Engineer: The target is a bacterial rhodanese domain-containing protein: MPQTITRGIKALLDEANAEIETLSAADAIEAAKRDDVVIIDIRDPREIEREGRIPGAFSCTRGMLEFWIDPQSPYAKPIFQQDKTFIFHCAGGLRSALAAKTAQDMGLKPVAHIGGGFAAWREAGGPIEAWAPKKKD

The starting minibinder is: QGFEFLSDEEKFDAMEEAYGRVYAIIMRLLREDPDPELQRFLAELEEVAVDPEGFRRIARRFARFLRRYLQ

In silico complex, binder last:
Amino acid sequence: MPQTITRGIKALLDEANAEIETLSAADAIEAAKRDDVVIIDIRDPREIEREGRIPGAFSCTRGMLEFWIDPQSPYAKPIFQQDKTFIFHCAGGLRSALAAKTAQDMGLKPVAHIGGGFAAWREAGGPIEAWAPKKKD
Amino acid sequence: QGFEFLSDEEKFDAMEEAYGRVYAIIMRLLREDPDPELQRFLAELEEVAVDPEGFRRIARRFARFLRRYLQ
Repeated sequence: MPQTITRGIKALLDEANAEIETLSAADAIEAAKRDDVVIIDIRDPREIEREGRIPGAFSCTRGMLEFWIDPQSPYAKPIFQQDKTFIFHCAGGLRSALAAKTAQDMGLKPVAHIGGGFAAWREAGGPIEAWAPKKKD
Repeated sequence: QGFEFLSDEEKFDAMEEAYGRVYAIIMRLLREDPDPELQRFLAELEEVAVDPEGFRRIARRFARFLRRYLQ
């Protein structure tokens, strides 16, 4: 028998959006100027290479997020151990709603995400830089 | 352009980007004008967030609305 999915992606998004703070792109652009804010880009590196990135954003793909947040993980990243506001984004604000919800549930706070994601950031005239991964052998 | 040659992950990325762009335009216009029709588009957009076919229908209707709205 194929599996029965009883809690679908719409339900997960509705739950996340009810609990997390959503910033407009305009507000996120202003917030990004502050020293106590970190932008977390959860997109795949190939998306970032194609579309560019928010200057100063920290790349943390969705698949690594929980392992990089938790200080008890051997993969923890120092940036998540700082007293800052963490603003998550993806391409359009769907994946980042789930990421911010997960981070908040883990105890990372304050958190928010960008409504409309990178697309909204571009539409609002936010700064964007080109990016490419380092070459590997 | 070339959408049908994209991987499944690339198709999702493209659809999410399109969703975010429509969302951003609606929110920008609503900031200046709380037009009830714009508010309905936002609600409809949110209902089809994970429904690509539904999103495409809404995006086409929104494009037609915009041509009138911006005249």

Analyst: All structures and binding outcomes discussed here are computed predictions, not measurements.

Engineer: The first step is R28Y, in the binder's first helix, where Arg28 forms a salt bridge with target Glu123. What happens?

Analyst: Predicted binding is reduced, so the starting design remains the baseline. Tyr28 finds no lasting contact, and losing the charge pair probably explains the cost.

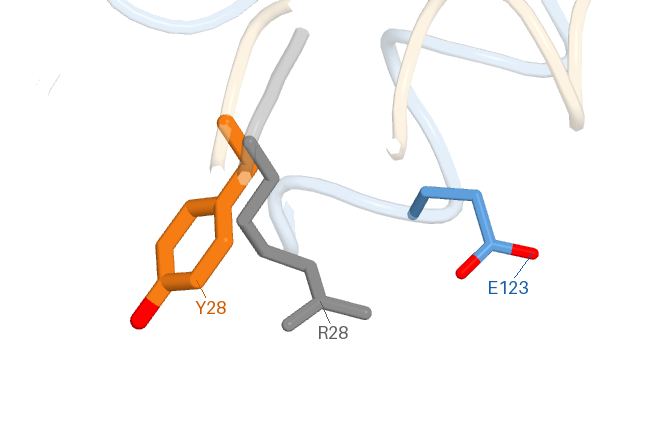
R28Y beside target Glu123, with the old side chain gray, the new one orange and the target blue. Only one of the repeated predictions is pictured each time, with dashes for its possible hydrogen bonds; the text follows the consensus of the predictions, so the two can differ.

Engineer: What about F12I with Y19F? Binder Phe12 rests against target Arg95, and binder Tyr19 against target Leu94.

Analyst: The pair is predicted to weaken binding greatly and is dropped. No reliable bound arrangement emerges. The ring of Phe12 or the hydroxyl of Tyr19 may matter, but this step cannot separate them.

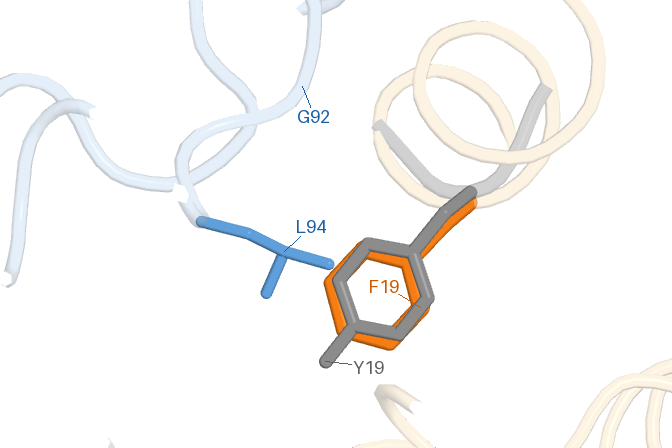
Y19F with target Gly92 and Leu94.

Engineer: Binder Glu16 touches target Ala91, Gly92 and Leu94, hydrogen-bonds to the backbone of Gly93, Leu94 and Arg95, and forms a salt bridge with Arg95. How does E16T fare?

Analyst: Predicted binding is sharply reduced, and the binder cannot be placed with confidence. Threonine is short and neutral, so it probably neither reaches those backbone groups nor replaces the charge pair.

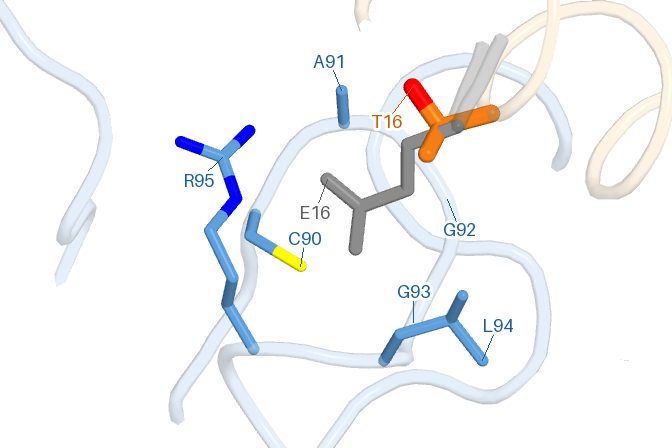
E16T beside target Cys90 through Arg95.

Engineer: And E16F, putting a larger side chain against that same stretch?

Analyst: It is predicted to weaken binding severely, leaving no dependable complex. A phenyl ring offers bulk but presumably cannot stand in for a carboxylate that accepts backbone hydrogen bonds.

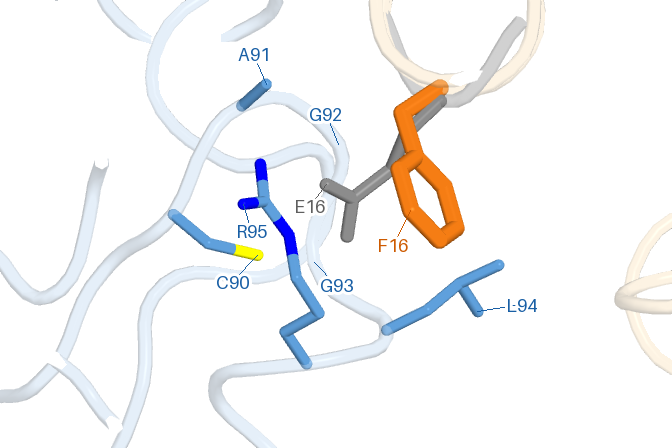
E16F beside target Cys90 through Arg95.

Engineer: E16K reverses the charge facing target Arg95, while E17F replaces a binder glutamate lying against target Ala119. What do they do together?

Analyst: Predicted binding is greatly reduced, and the docking becomes uncertain. Lysine would plausibly repel Arg95, although Phe17 may contribute too.

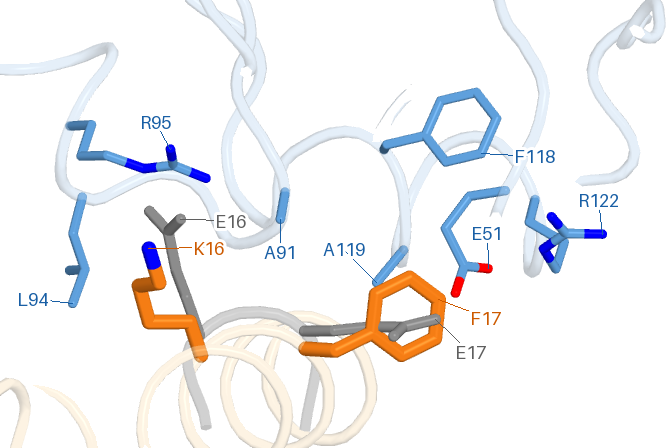
E16K and E17F amid target residues including Leu94, Arg95 and Ala119.

Engineer: How about F12D with E16M, changing two binder residues that touch target Arg95?

Analyst: These are predicted to weaken binding drastically, so the baseline is still the starting design. There is no trustworthy placement to inspect. Aspartate at position 12 apparently cannot compensate for removing both the ring and the Glu16 carboxylate.

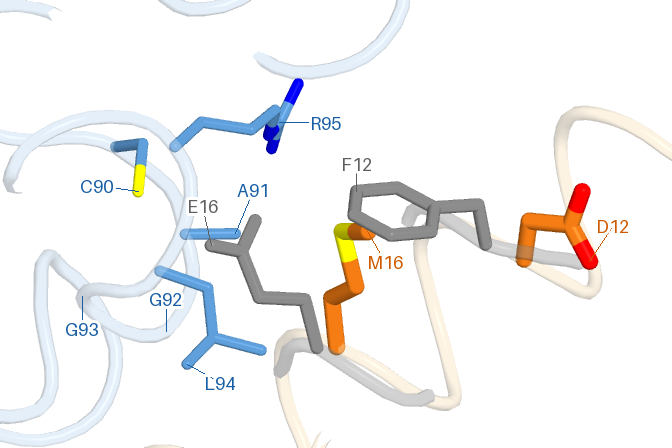
E16M and F12D with target Cys90 through Arg95.

Engineer: Next is Y23H with F41L. Binder Tyr23 lies on target Gly115 and Gly116, while Phe41, in the binder's second helix, has no stable target contact.

Analyst: Predicted binding is much reduced, with no well-defined complex, and neither is kept. Glycines expose a backbone surface that may suit tyrosine's larger ring, but F41L could also disturb the binder's own packing.

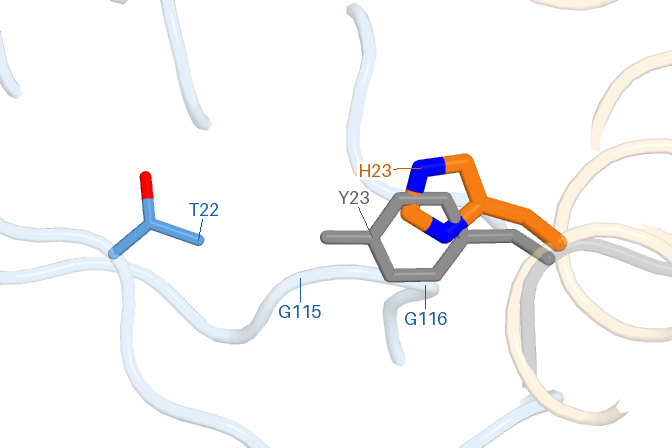
Y23H near target Thr22, Gly115 and Gly116.

Engineer: What does A24G do? Binder Ala24 sits against Ala120 and Glu123 in a target helix.

Analyst: Predicted binding is improved, and A24G enters the baseline. Gly24 only grazes those residues, but binder Ile25 now meets target Glu123, binder Met27 meets target Ser24, and binder Glu16 gains a hydrogen bond to the target's Gly92 backbone. Removing the methyl group may let the helix settle closer, outweighing glycine's usual cost to helix stability.

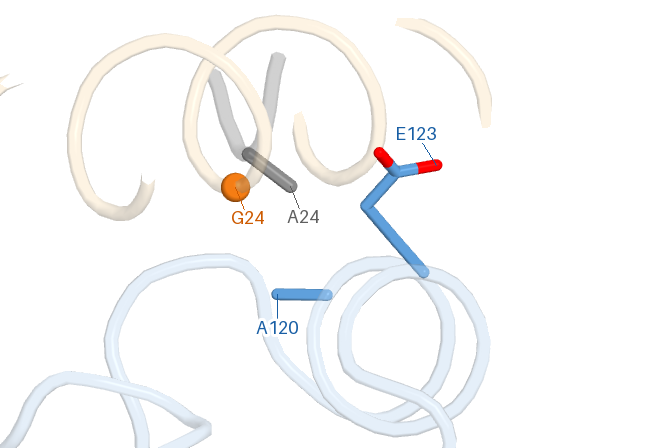
A24G facing target Ala120 and Glu123.

Engineer: Binder Arg31 touches target Ala26 and forms a salt bridge with target Asp27. Does R31K change anything?

Analyst: Predicted binding is essentially unchanged, so Arg31 stays. Lysine keeps the bridge and loses the Ala26 contact, suggesting that charge matters more than shape here.

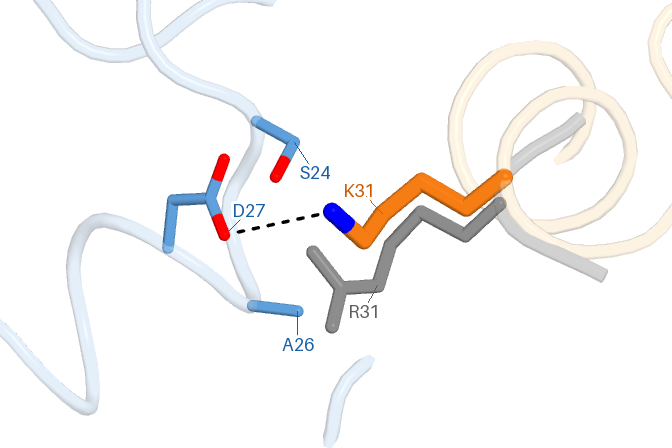
R31K with target Ser24, Ala26 and Asp27.

Engineer: And E17D with V50L? Binder Glu17 contacts target Ala119, and Val50, in a binder loop, contacts target Ile9 and Lys10.

Analyst: This step is predicted to weaken binding and is set aside. Leu50 additionally reaches target Leu13, while Asp17 pairs with target Arg122 but approaches the negative Glu51. Binder Glu16 and Tyr19 both lose their packing against target Leu94, and Glu16 loses its hydrogen bond to target Gly93. The new contacts may come at the expense of the central fit, though neither substitution can be blamed alone.

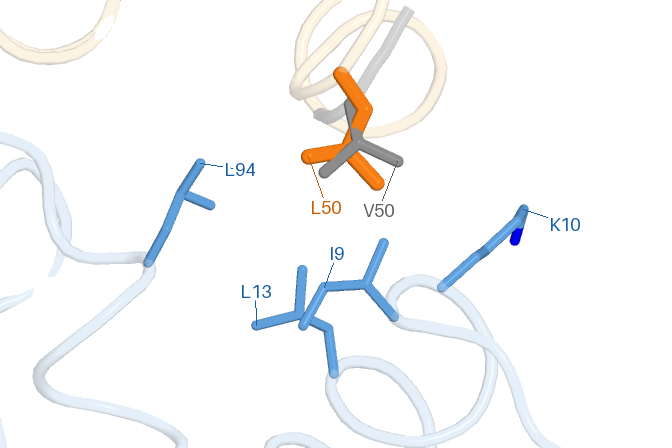
V50L among target Ile9, Lys10, Leu13 and Leu94.

Engineer: What about D13L with D33G? Binder Asp13 forms a salt bridge with target Arg50 but lies against the similarly charged target Glu47. Asp33, in a binder loop, has no persistent target contact.

Analyst: Predicted binding is improved, and both join the baseline. Leu13 still touches Glu47, and Gly33 makes no steady contact. Relieving repulsion may outweigh losing the Arg50 bridge and binder Glu16's hydrogen bonds to target Gly92 and Gly93, but D33G could share the credit.

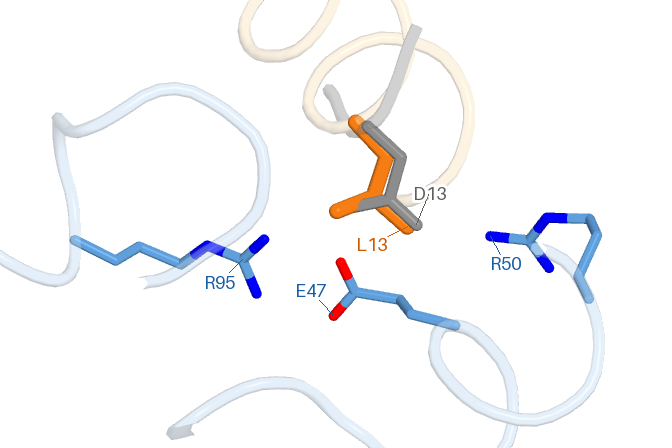
D13L with target Glu47, Arg50 and Arg95.

Engineer: R60E reverses a charge in the binder's third helix, where Arg60 has no regular partner on the target. What follows?

Analyst: Predicted binding is about unchanged, and the baseline stands. Binder Arg28 adds packing against target Glu123, but Glu60 engages nothing on the target, probably lying too far away to matter.

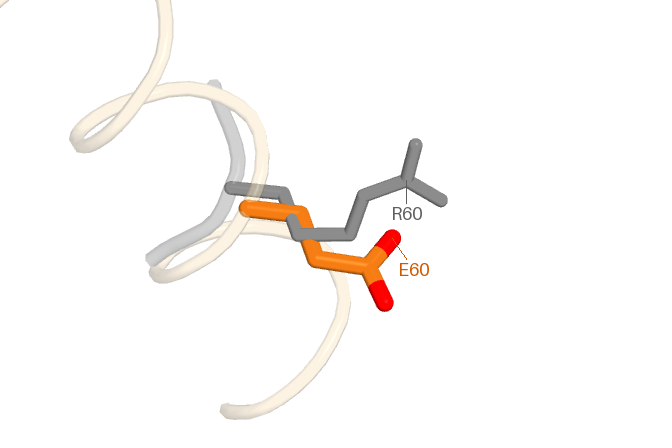
R60E, with no target residue near enough to draw.

Engineer: How does F12P fare, replacing the binder ring that leans on target Arg95?

Analyst: It is predicted to weaken binding greatly, so Phe12 stays. Pro12 holds no target contact, binder Glu9 loses its salt bridge to target Arg46, and binder Glu16 trades a backbone hydrogen bond at target Leu94 for one at Gly92. Besides removing the ring, proline may distort the helix.

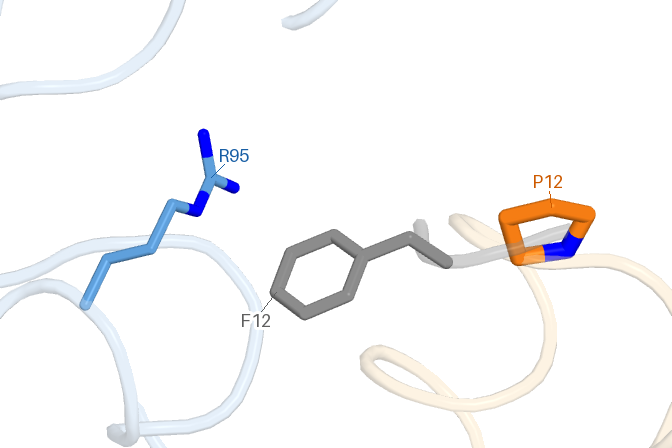
F12P beside target Arg95.

Engineer: And L13K, where the binder's leucine touches target Glu47?

Analyst: Predicted binding is roughly unchanged, and Leu13 is retained. Lys13 keeps that contact and forms salt bridges with target Asp44 and Glu47. Since leucine does as well, avoiding a negative charge here may count for more than adding charge pairs.

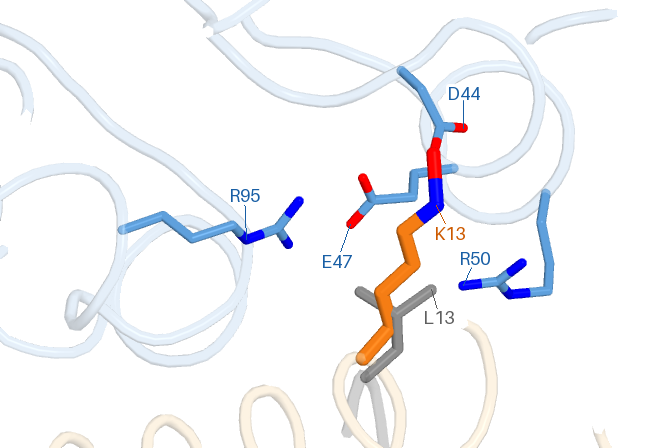
L13K among target Asp44, Glu47, Arg50 and Arg95.

Engineer: What of G20Y with R31Y? Binder Gly20 lightly brushes target Gly92, Gly116, Ala119 and Ala120, while binder Arg31 meets target Ala26 and Asp27.

Analyst: Predicted binding is severely reduced, with no credible docking, and both are discarded. Tyrosine probably cannot fit where Gly20 sits, although removing the charge that pairs with Asp27 could also hurt.

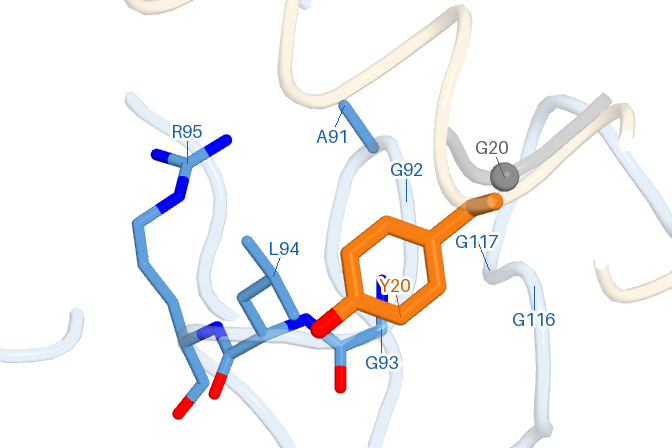
G20Y laid onto the baseline's pose, near target Ala91 through Arg95, Gly116 and Gly117.

Engineer: Now E16F with Y23Q. Binder Glu16 still hydrogen-bonds to target Leu94 and Arg95, and binder Tyr23 covers target Gly115 and Gly116.

Analyst: The combination is predicted to weaken binding sharply, leaving the binder's placement unresolved. E16F alone has a similarly large effect on the starting design, so this says little about Gln23.

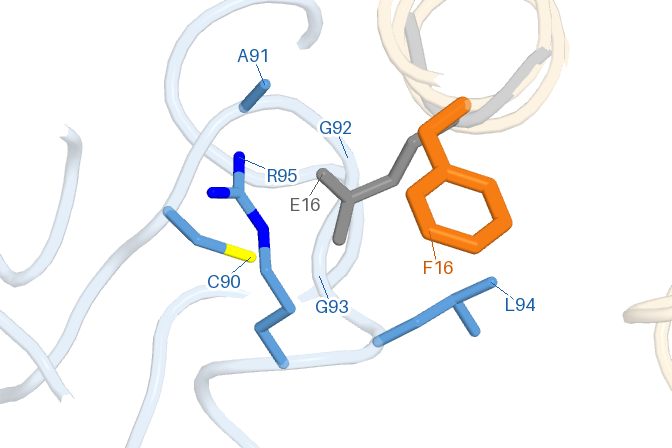
E16F against target Cys90 through Arg95.

Engineer: What about E16N, offering a polar amide to the same target backbone and Arg95?

Analyst: Predicted binding is greatly reduced, and Glu16 stays. Asn16 only skims target Ala91, Gly92 and Leu94, without the hydrogen bonds or salt bridge. Polarity alone seems insufficient without glutamate's reach and charge.

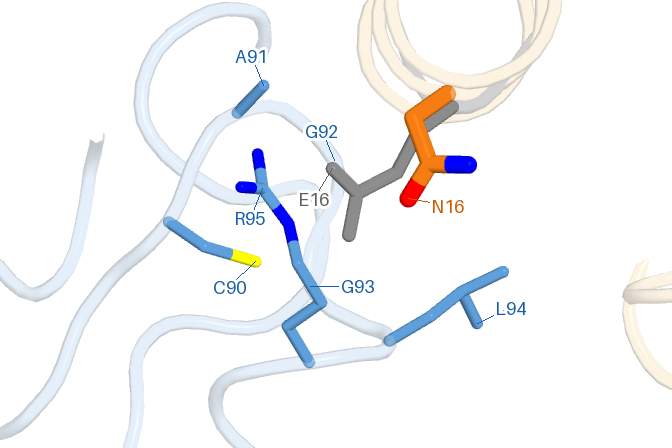
E16N beside target Cys90 through Arg95.

Engineer: Which design is best overall?

Analyst: The baseline carrying D13L, A24G and D33G, whose predicted binding is greatly improved over the start and whose interface is modelled with confidence: QGFEFLSDEEKFLAMEEAYGRVYGIIMRLLREGPDPELQRFLAELEEVAVDPEGFRRIARRFARFLRRYLQ

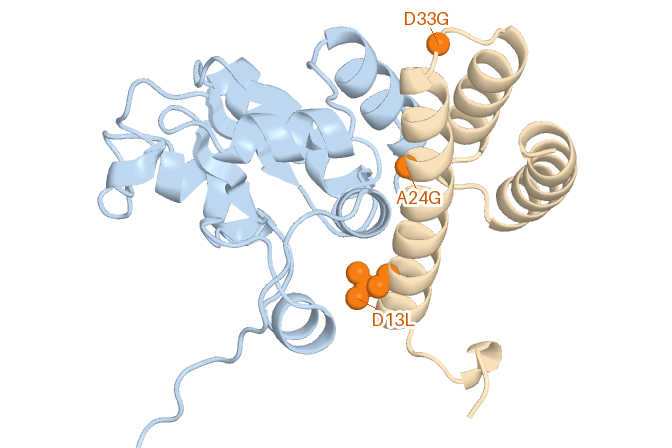
The whole final complex, with the target pale blue, the binder pale orange and the side chains changed from the start as orange spheres.

Engineer: What does this target want from a binder?

Analyst: The predictions favor an interface carried by the binder's first helix, centered on Glu16, whose carboxylate meets the backbone of target Leu94 and Arg95 and the charge of Arg95. Every design replacing it has much weaker predicted binding. Around it, they favor keeping aromatic Phe12, Tyr19 and Tyr23 against target Arg95, Leu94 and the Gly115–Gly116 pair, respectively, though the evidence for both tyrosines comes from paired substitutions.

They also favor glycine at binder position 24 and probably 20, leucine or lysine at 13 beside target Glu47, and positive side chains at 28 and 31 for target Glu123 and Asp27. The things to avoid appear to be proline at 12, negative charge at 13, bulk where the helix runs close to the target, and outer contacts gained by loosening the fit around binder Glu16.